User: The target is the bacterial RNA-binding protein KhpA: MKEFLEYVARSLVDKPEAVHIDVEDDEGEVTLTLMVDEADMGRVIGRDGRIANAIRSLLRVMAARSGQHVELEIEPND
The starting antibody Fv is: VH: EVQLVESGGGLVQPGGSLRLSCAASGFTISYYKLHWVRQAPGKGLEWVAAIMVLAGTTYYADSVKGRFTISADTSKNTAYLQMNSLRAEDTAVYYCSRHLTHKNRFVWGQGTLVTVSS VL: DIQMTQSPSSLSASVGDRVTITCRASQDIYRKVAWYQQKPGKAPKLLIYSAKKLLSGVPSRFSGSRSGTDFTLTISSLQPEDFATYYCQQYYSGVWTFGQGTKVEIK

A model of the two together, with the target as the first chain:
Amino acid sequence: MKEFLEYVARSLVDKPEAVHIDVEDDEGEVTLTLMVDEADMGRVIGRDGRIANAIRSLLRVMAARSGQHVELEIEPND
Amino acid sequence: EVQLVESGGGLVQPGGSLRLSCAASGFTISYYKLHWVRQAPGKGLEWVAAIMVLAGTTYYADSVKGRFTISADTSKNTAYLQMNSLRAEDTAVYYCSRHLTHKNRFVWGQGTLVTVSS
Amino acid sequence: DIQMTQSPSSLSASVGDRVTITCRASQDIYRKVAWYQQKPGKAPKLLIYSAKKLLSGVPSRFSGSRSGTDFTLTISSLQPEDFATYYCQQYYSGVWTFGQGTKVEIK
């Protein structure tokens, strides 16, 4: 899940070197926090949140195959 | 440097309207979720409304649905709470807040007092 | 609509006592709970997020725990400056709710 999210995020942003992903795993309850440069927030969220929601949907399918629950948070690095 | 400043509170009669402002400085509101939280005198905290500014998604407490509207003007870096059909139970200090769930970065304004009284 | 049922509504304790405050969520909210401290005339101050994560600068006598939908704030050895009202908050959904609050009074 982390590697997939990192690949997608780095492909969407102008500053891929600023992409950072924090992983919290509490007995299969996973929170992924995607941090990007503030100027790139719009590129990962998309209009009306469409891009973020698409990424969440894909992560939920991946997590379900592993018997896990995943939540995605998207925040600026600052 | 990162600040939220609420304004627009005051005395208003029942059935009246009031617009609160939450002016942000030190960050761009477009990329954040902003909330209004109120506290009646001597009472607990009550969440009122939120906006995901870039996505345009809004959320409201049941107690204010149909009467209050949260909005944002990104050109002014300001969020608003339009309050219509005000009731005595809407009397409270209204706080604006920015909340980041991962980072230890919480911003609360000082609050603005709204008094609904005849 | 997610309800947060907080108890007790108030308590009195002596300096050095262990204090426990509980919140129960009306549905599964995973670990998406925050705990706040509020002193009279001040805005609320965040103590704990993600059910168990203590903010930097918050004294280590504060801790959070989770068992299913039951969440607990513990003060291991109550201090005079801990006189305040405490709130839990769920942030799992886009509609946020607070517990009713617990007023902690020092004997």
């Amino acid at each position: 899940m982390k590697e997939f999210l990192e690949y997608v995020a780095r492909s969407l942003v102008d500053k891929p070197e600023a992409v950072h992903i924090d992983v919290e795993d509490d007995e299969g309850e996973v929170t992924l926090t995607l941090m990007v440069d503030e100027a790139d927030m719009g590129r990962v969220i998309g209009r009306d949140g469409r891009i973020a929601n698409a990424i969440r949907s894909l992560l939920r399918v991946m997590a379900a195959r592993s018997g896990q629950h995943v939540e995605l948070e998207i925040e600026p690095n600052d | 440097e990162v600040q939220l400043v609420e304004s627009g509170g005051g005395l208003v009669q029942p059935g009246g309207s009031l617009r609160l402002s939450c002016a942000a400085s030190g960050f761009t509101i477009s990329y954040y979720k902003l909330h209004w939280v109120r506290q009646a005198p001597g009472k607990g905290l009550e969440w009122v409304a939120a906006i995901m500014v870039l996505a345009g998604t809004t959320y409201y407490a049941d107690s204010v649905k149909g009467r209050f509207t949260i909005s944002a003007d990104t050109s002014k870096n300001t969020a608003y709470l339009q309050m219509n059909s005000l009731r005595a139970e809407d009397t409270a200090v209204y706080y604006c807040s920015r909340h980041l769930t991962h980072k230890n970065r919480f911003v609360w304004g000082q609050g603005t007092l709204v008094t609904v009284s005849s | 609509d997610i309800q947060m049922t907080q108890s007790p509504s108030s308590l009195s304790a002596s300096v050095g006592d262990r204090v426990t405050i509980t919140c129960r969520a009306s549905q599964d909210i995973y670990r998406k709970v925050a705990w706040y401290q509020q002193k009279p005339g001040k805005a609320p101050k965040l103590l704990i997020y993600s059910a168990k994560k203590l903010l930097s600068g918050v004294p280590s006598r504060f801790s959070g725990s989770r068992s299913g939908t039951d969440f607990t704030l513990t003060i291991s050895s109550l201090q005079p400056e801990d006189f305040a009202t405490y709130y839990c908050q769920q942030y799992y959904s886009g509609v946020w709710t607070f517990g009713q609050g617990t007023k902690v009074e020092i004997k």
How does it sit?

Expert: Every structure and binding effect here is computed, and none is measured. Numbering runs sequentially along each chain; HC and LC mark heavy- and light-chain residues, and the rest are the target's.

The light chain faces acidic strands, where LC R31, K32, K52, K53 and R66 form salt bridges among target E24, D26, E29 and E73. HC T101 and H102 hold target E75, while HC Y31 and L54 rest on helical residues, including target M41 and I45.

User: The first round is LC L55→E, at a CDR-L2 leucine with no steady target contact. Would it strengthen the grip?

Expert: No, predicted binding stays roughly where it was. The glutamate also finds no partner, probably because it is out of reach. The starting design remains the parent sequence.

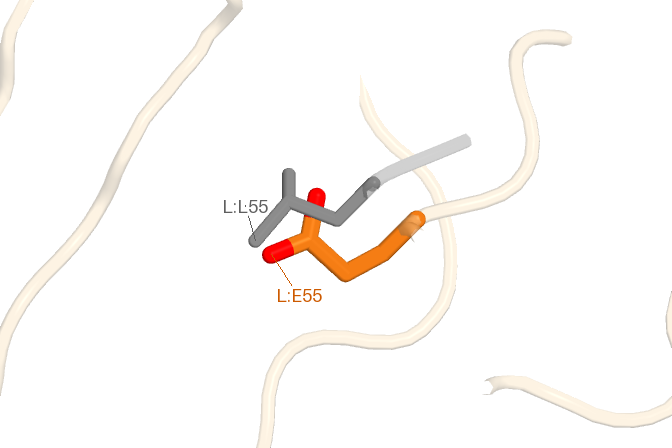
LC L55→E, with the old side chain gray and the new one orange; target residues, blue in these close-ups, are too distant to appear. These views use one predicted model apiece and draw its polar contacts as dashes; the text goes by what most predictions agree on, which may be fewer bonds.

User: LC R31, in CDR-L1, forms a salt bridge with target E24 and hydrogen-bonds to T31 and the E29 backbone. Claim: LC R31→N and the parent sequence bind about equally. True or false?

Expert: True, they are predicted to bind about equally. Asparagine hydrogen-bonds to target D26, and its backbone to E29, which may offset the lost salt bridge. The mutation is not kept.

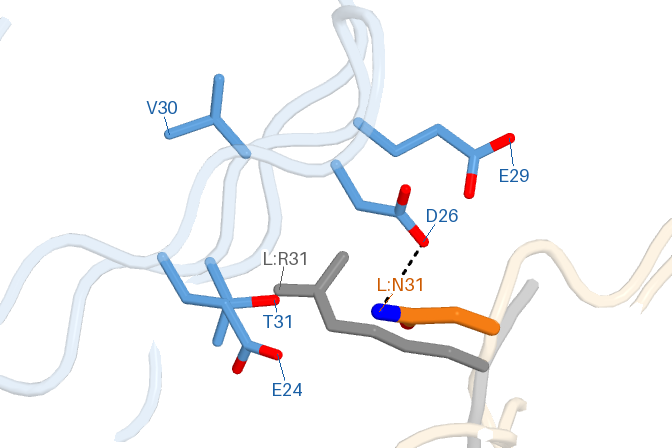
LC R31→N beside target E24, D26, E29 and T31.

User: Next are HC Y31→V, Y32→R and M52→F. In CDR-H1, HC Y31 lies against target E38 and M41, and HC Y32 against P76; HC M52, in CDR-H2, has no steady contact. Does this variant retain less affinity?

Expert: No, it is predicted to hold more. Valine and arginine keep the tyrosines' partners, HC F52 reaches target I45, and HC T28 gains a hydrogen bond to E38. Extra hydrophobic contact could explain the gain, though no mutation is isolated. All three enter the parent sequence.

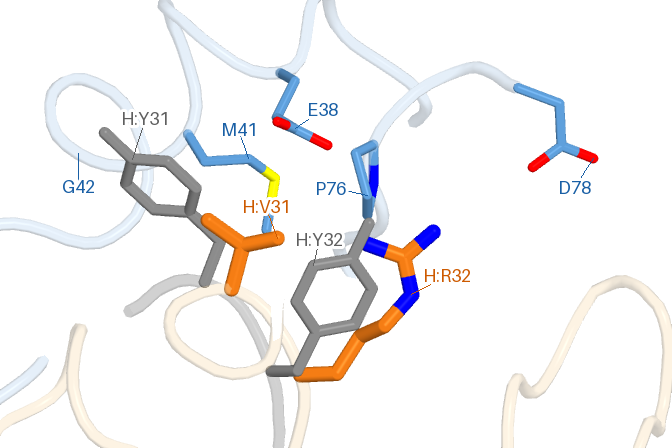
HC Y31→V and Y32→R near target E38, M41 and P76.

User: HC R32 rests on target P76, LC Y30 on E29 and H69, and LC R31 pairs with E24 and E29. Do HC R32→W, LC Y30→E and LC R31→K improve binding?

Expert: No, the variant is predicted to bind worse. Tryptophan still meets target P76, but LC E30 loses the tyrosine's contacts and sits near the like-charged E71. LC K31 keeps only E24. Repulsion and lost hydrogen bonds are both plausible causes.

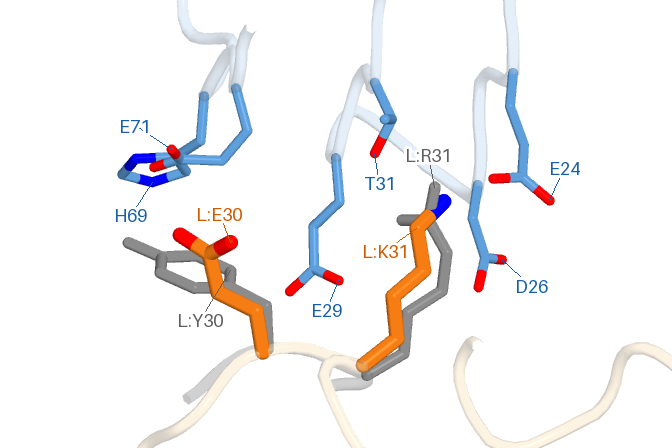
LC R31→K and Y30→E among target E24, E29, H69 and E71.

User: HC T28 hydrogen-bonds to target E38, and HC H102, in CDR-H3, touches T33, M35 and E75. Should I worry that HC T28→Y with H102→Q might wreck binding?

Expert: Yes, binding is predicted to worsen sharply. The variant has no reliable placement, so its contacts are unknown. Glutamine may not replace the ring's fit against the strands, or tyrosine may be too bulky near target E38.

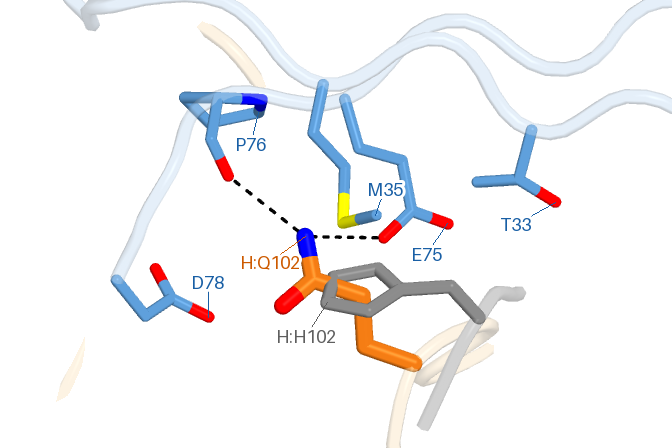
HC H102→Q near target T33, M35 and E75.

User: LC Y30 contacts target E29 and H69, LC R31 holds E24 and E29, and LC Y92, in CDR-L3, meets E71. Check whether LC Y30→Q, R31→L and Y92→N give the target a stronger partner.

Expert: No, a much weaker one is predicted, and where it would dock is unclear. Removing both aromatic rings and a positive charge probably leaves too little to hold the acidic strands.

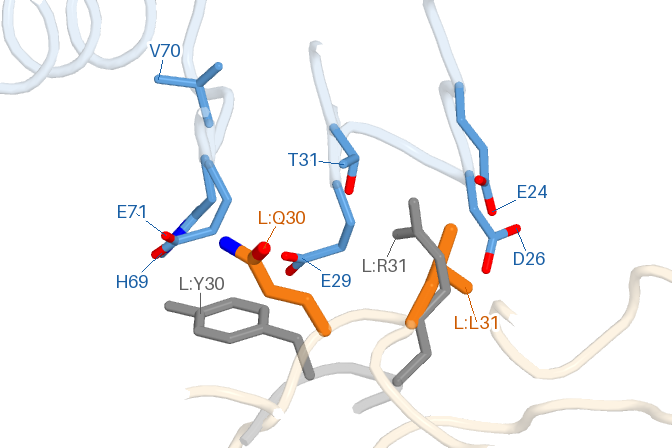
LC R31→L and Y30→Q facing target E24, E29, H69 and E71.

User: HC F52 touches target I45, HC L54 covers M41, G42 and I45, and LC R31 bridges E24 and E29. Would HC F52→Y, HC L54→T and LC R31→Y strengthen the grip?

Expert: No, the predicted grip is far weaker, with no trustworthy binding position. The heavy chain brings hydroxyls to a hydrophobic patch while the light chain loses a charge; either could be costly.

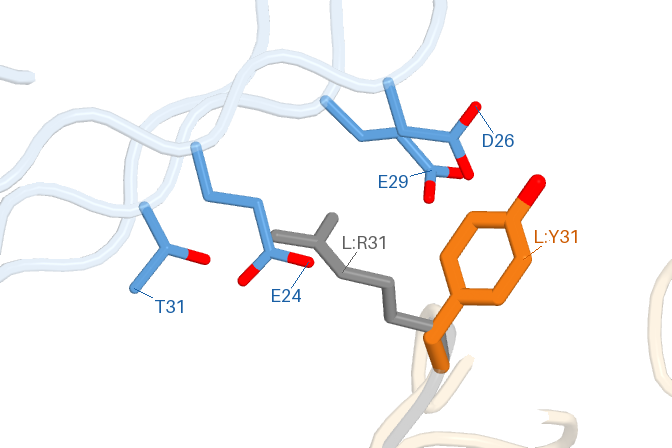
LC R31→Y, overlaid on the parent sequence's pose, near target E24, D26, E29 and T31.

User: HC V31 sits against target E38 and M41, HC L54 against the helix at I45, and LC R31 against E24 and E29. Claim: HC V31→F, HC L54→V and LC R31→K leave binding about equal. True or false?

Expert: False; the variant is predicted to bind far worse. Its placement is too uncertain for contacts to explain why. Each position keeps its chemical class, so shape or reach may matter, but the mutations cannot be separated here.

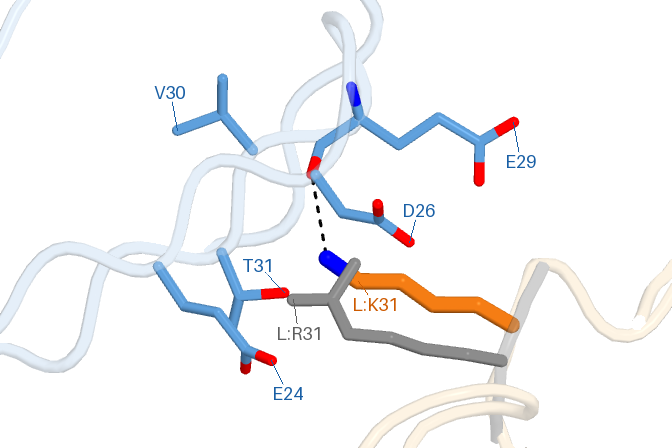
LC R31→K beside target E24, D26, E29 and T31.

User: Take those same parent residues, with the same contacts, and try HC V31→A, HC L54→Q and LC R31→K. Does that retain less affinity?

Expert: Yes, far less is expected, again without a dependable pose. Alanine offers target M41 less surface, and glutamine is polar beside I45. LC R31→K recurs in losing variants, which makes it suspect without proving it responsible.

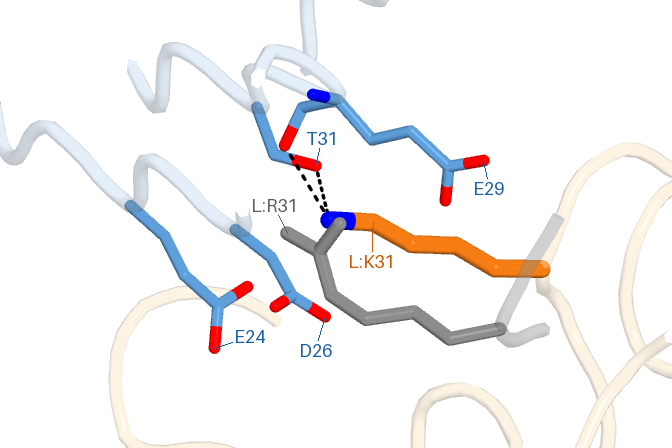
LC R31→K with target E24, D26, E29 and T31.

User: Does HC L54→V alone make it bind better? That CDR-H2 leucine covers target M41, G42 and I45.

Expert: Yes, predicted binding goes up greatly. Valine touches just target I45, but HC A55 gains a backbone-to-backbone hydrogen bond with D48, HC T57 meets D48, and HC T28 settles against E38. The shorter side chain probably lets the loop approach more closely. Its earlier failure therefore seems to involve the accompanying mutations. HC V54 joins the parent sequence.

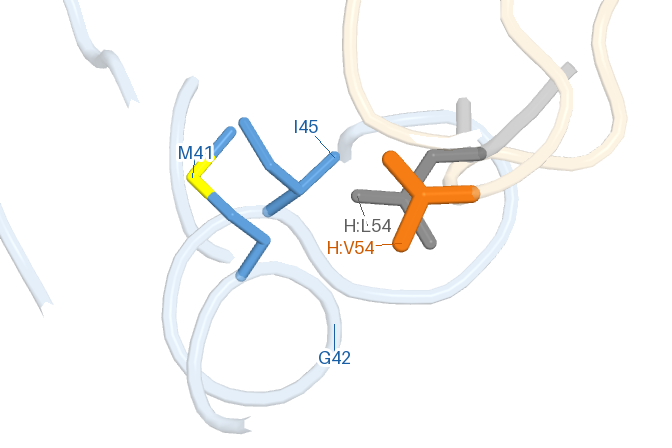
HC L54→V against target M41, G42 and I45.

User: HC V31 now touches target E38, M41 and P76, LC K53 in CDR-L2 pairs with E24, and LC Y92 rests on E71. Should I fear HC V31→D, LC K53→A and LC Y92→S?

Expert: Yes, binding is predicted to fall steeply, and no convincing pose emerges. Aspartate could repel target E38, while alanine cannot form the salt bridge and serine lacks the ring that covers E71.

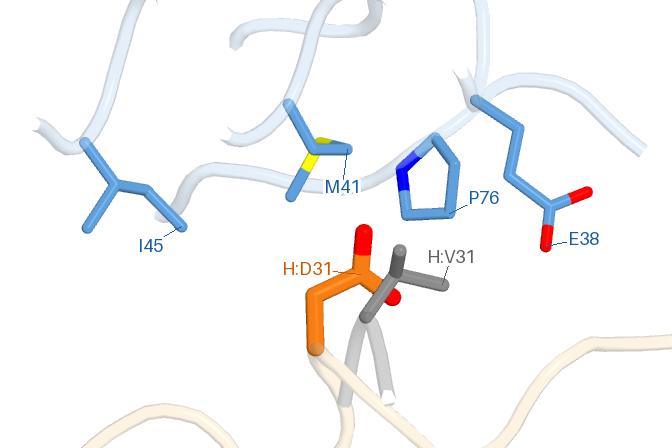
HC V31→D near target E38, M41 and P76.

User: HC V31 has those same partners, HC R32 touches target P76 and pairs with D78, and HC T57 meets D48. Do HC V31→Y, R32→Y and T57→S make a stronger partner?

Expert: No, a weaker one is predicted. The restored tyrosines keep target E38, M41 and P76, but the D78 salt bridge goes. Serine loses D48, and so does the HC A55 backbone. These losses suggest that both loops fit less snugly.

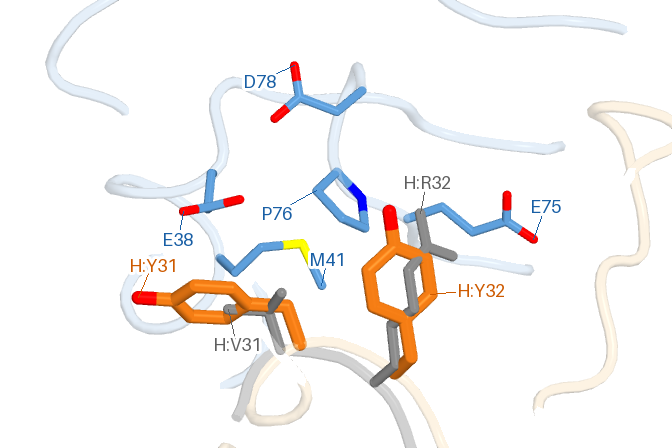
HC V31→Y and R32→Y near target E38, M41, P76 and D78.

User: Would HC V31→P, LC K53→V and LC Y92→H strengthen the grip? The old residues touch target E38, M41 and P76; E24; and E71, respectively.

Expert: No, they weaken the predicted grip. Proline keeps target M41 and P76, histidine only grazes E71, and valine finds no partner. LC R31 also loses its salt bridge to E24. That loss of charge pairing may outweigh a new bridge from HC R32 to E38.

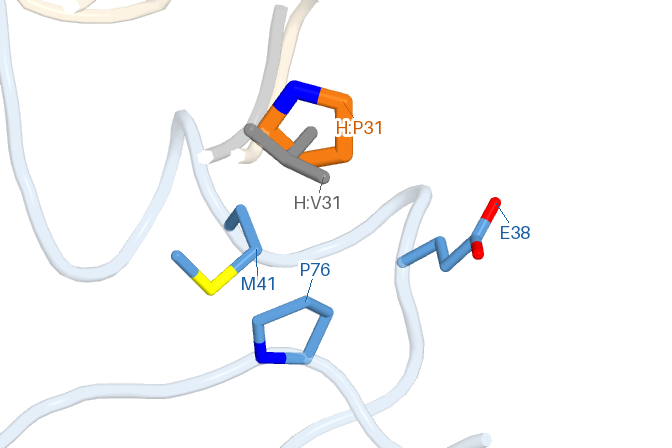
HC V31→P beside target E38, M41 and P76.

User: The HC A55 backbone bonds to target D48, HC T101 brushes E75, and LC K53 pairs with E24. Claim: HC A55→R, HC T101→N and LC K53→R bind about like the parent sequence. True or false?

Expert: False; predicted binding is far worse, with no credible docking to explain it. One possibility is that arginine crowds the close approach to target D48. Adding positive charge does not guarantee a gain, even on this acidic surface.

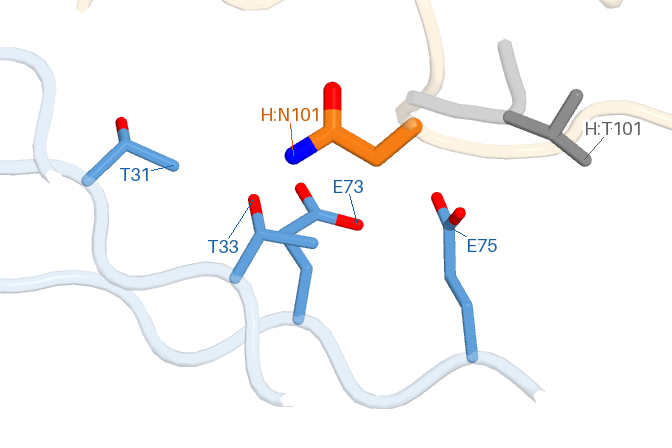
HC T101→N, overlaid on the parent sequence's pose, near target T33, E73 and E75.

User: HC V31 contacts target E38, M41 and P76, HC V54 contacts I45, and HC N104 has no steady partner. Is less affinity retained with HC V31→G, V54→Y and N104→E?

Expert: Yes, much less is predicted, and the pose is unresolved. Glycine removes a contacting side chain, tyrosine adds bulk where shrinking helps, and glutamate brings negative charge toward an acidic target. Any of these could contribute.

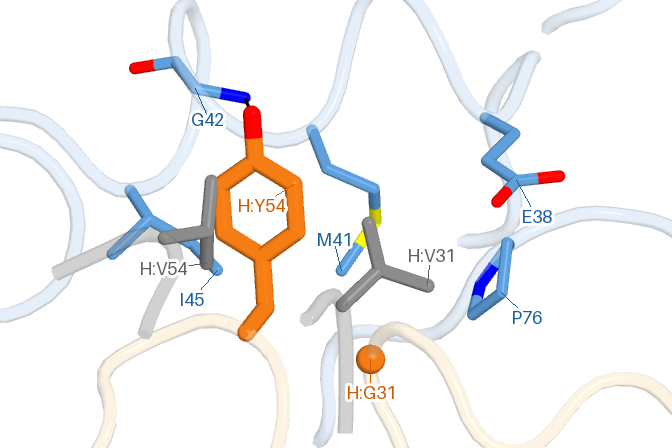
HC V54→Y and V31→G around target E38, M41, I45 and P76.

User: HC L100 and T101 only skim target E75, as LC S50 does E24. Do HC L100→P, HC T101→W and LC S50→Y improve binding?

Expert: No, it is predicted to be far worse. Tryptophan lies against target E75 and tyrosine hydrogen-bonds to T31, while proline contacts nothing steadily. However, HC V54 loses I45, and LC R31 loses its E24 salt bridge and E29 backbone bond. The large rings may push established contacts apart.

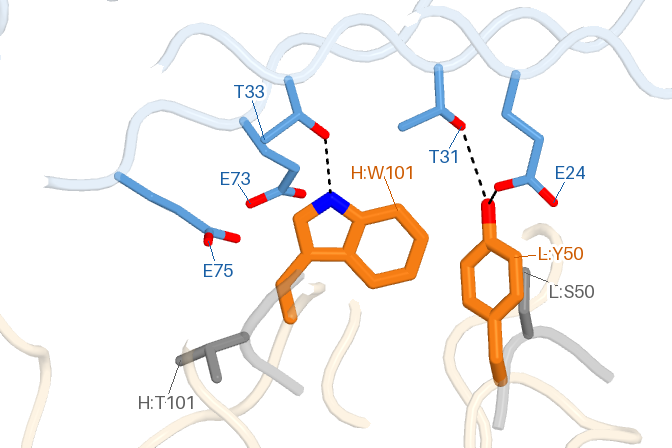
HC T101→W and LC S50→Y near target E24, T31 and E75.

User: In CDR-H3, HC L100 just brushes target E75, and HC F106 has no steady contact. Might HC L100→K with F106→G wreck binding?

Expert: No, the pair is predicted to enhance it. Neither new residue steadily touches the target, though HC H102 regains M35, so contacts explain little. Altered loop shape or longer-range attraction from lysine might help. Both mutations enter the parent sequence.

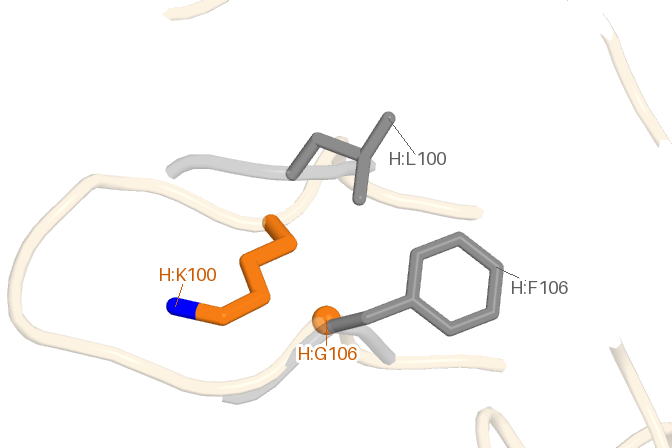
HC L100→K and F106→G, with no target residue close enough to draw.

User: Which design is best overall, and what does this target want?

Expert: The best is the latest parent sequence: VH: EVQLVESGGGLVQPGGSLRLSCAASGFTISVRKLHWVRQAPGKGLEWVAAIFVVAGTTYYADSVKGRFTISADTSKNTAYLQMNSLRAEDTAVYYCSRHKTHKNRGVWGQGTLVTVSS VL: DIQMTQSPSSLSASVGDRVTITCRASQDIYRKVAWYQQKPGKAPKLLIYSAKKLLSGVPSRFSGSRSGTDFTLTISSLQPEDFATYYCQQYYSGVWTFGQGTKVEIK

It carries HC Y31→V, Y32→R, M52→F, L54→V, L100→K and F106→G, with the light chain unchanged. It is predicted to bind far better than the start, with a confidently modelled interface.

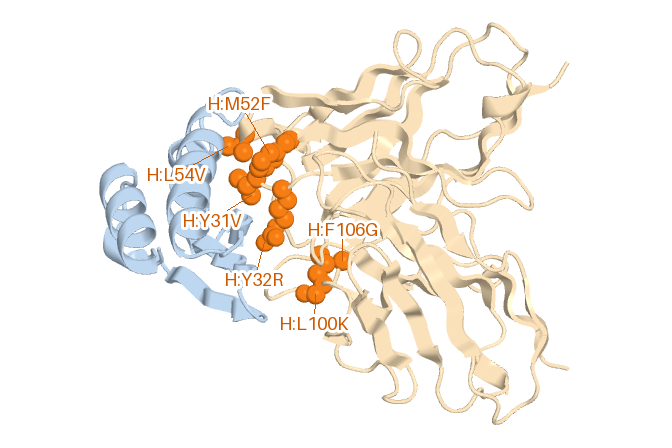
The final complex, with the target pale blue, the binder pale orange and side chains that differ from the start as orange spheres.

At the helical patch around target M41 and I45, the predictions favor compact valines at HC 31 and 54, alongside HC F52. HC V54 is the only gain traced to one mutation, and it seems to let HC A55 and T57 reach target D48. Nearby, HC T28 hydrogen-bonds to E38, and HC R32 pairs with D78.

On the strands, they favor keeping HC H102 against target D22, T33, M35 and E75, and the tyrosines LC Y30 and Y92 against H69 and E71. Positive side chains at LC 31, 32, 52, 53 and 66 complement target E24, D26, E29 and E73, although asparagine is tolerated at LC 31. Away from direct contact, HC K100 and G106 are favored as a pair.

The predictions disfavor acidic residues facing the target's carboxylates, polar or bulky residues at HC 54, removal of the light-chain tyrosines, and large rings added at the expense of existing contacts. These cautions rest mostly on combined mutations, so blame at any single position remains uncertain.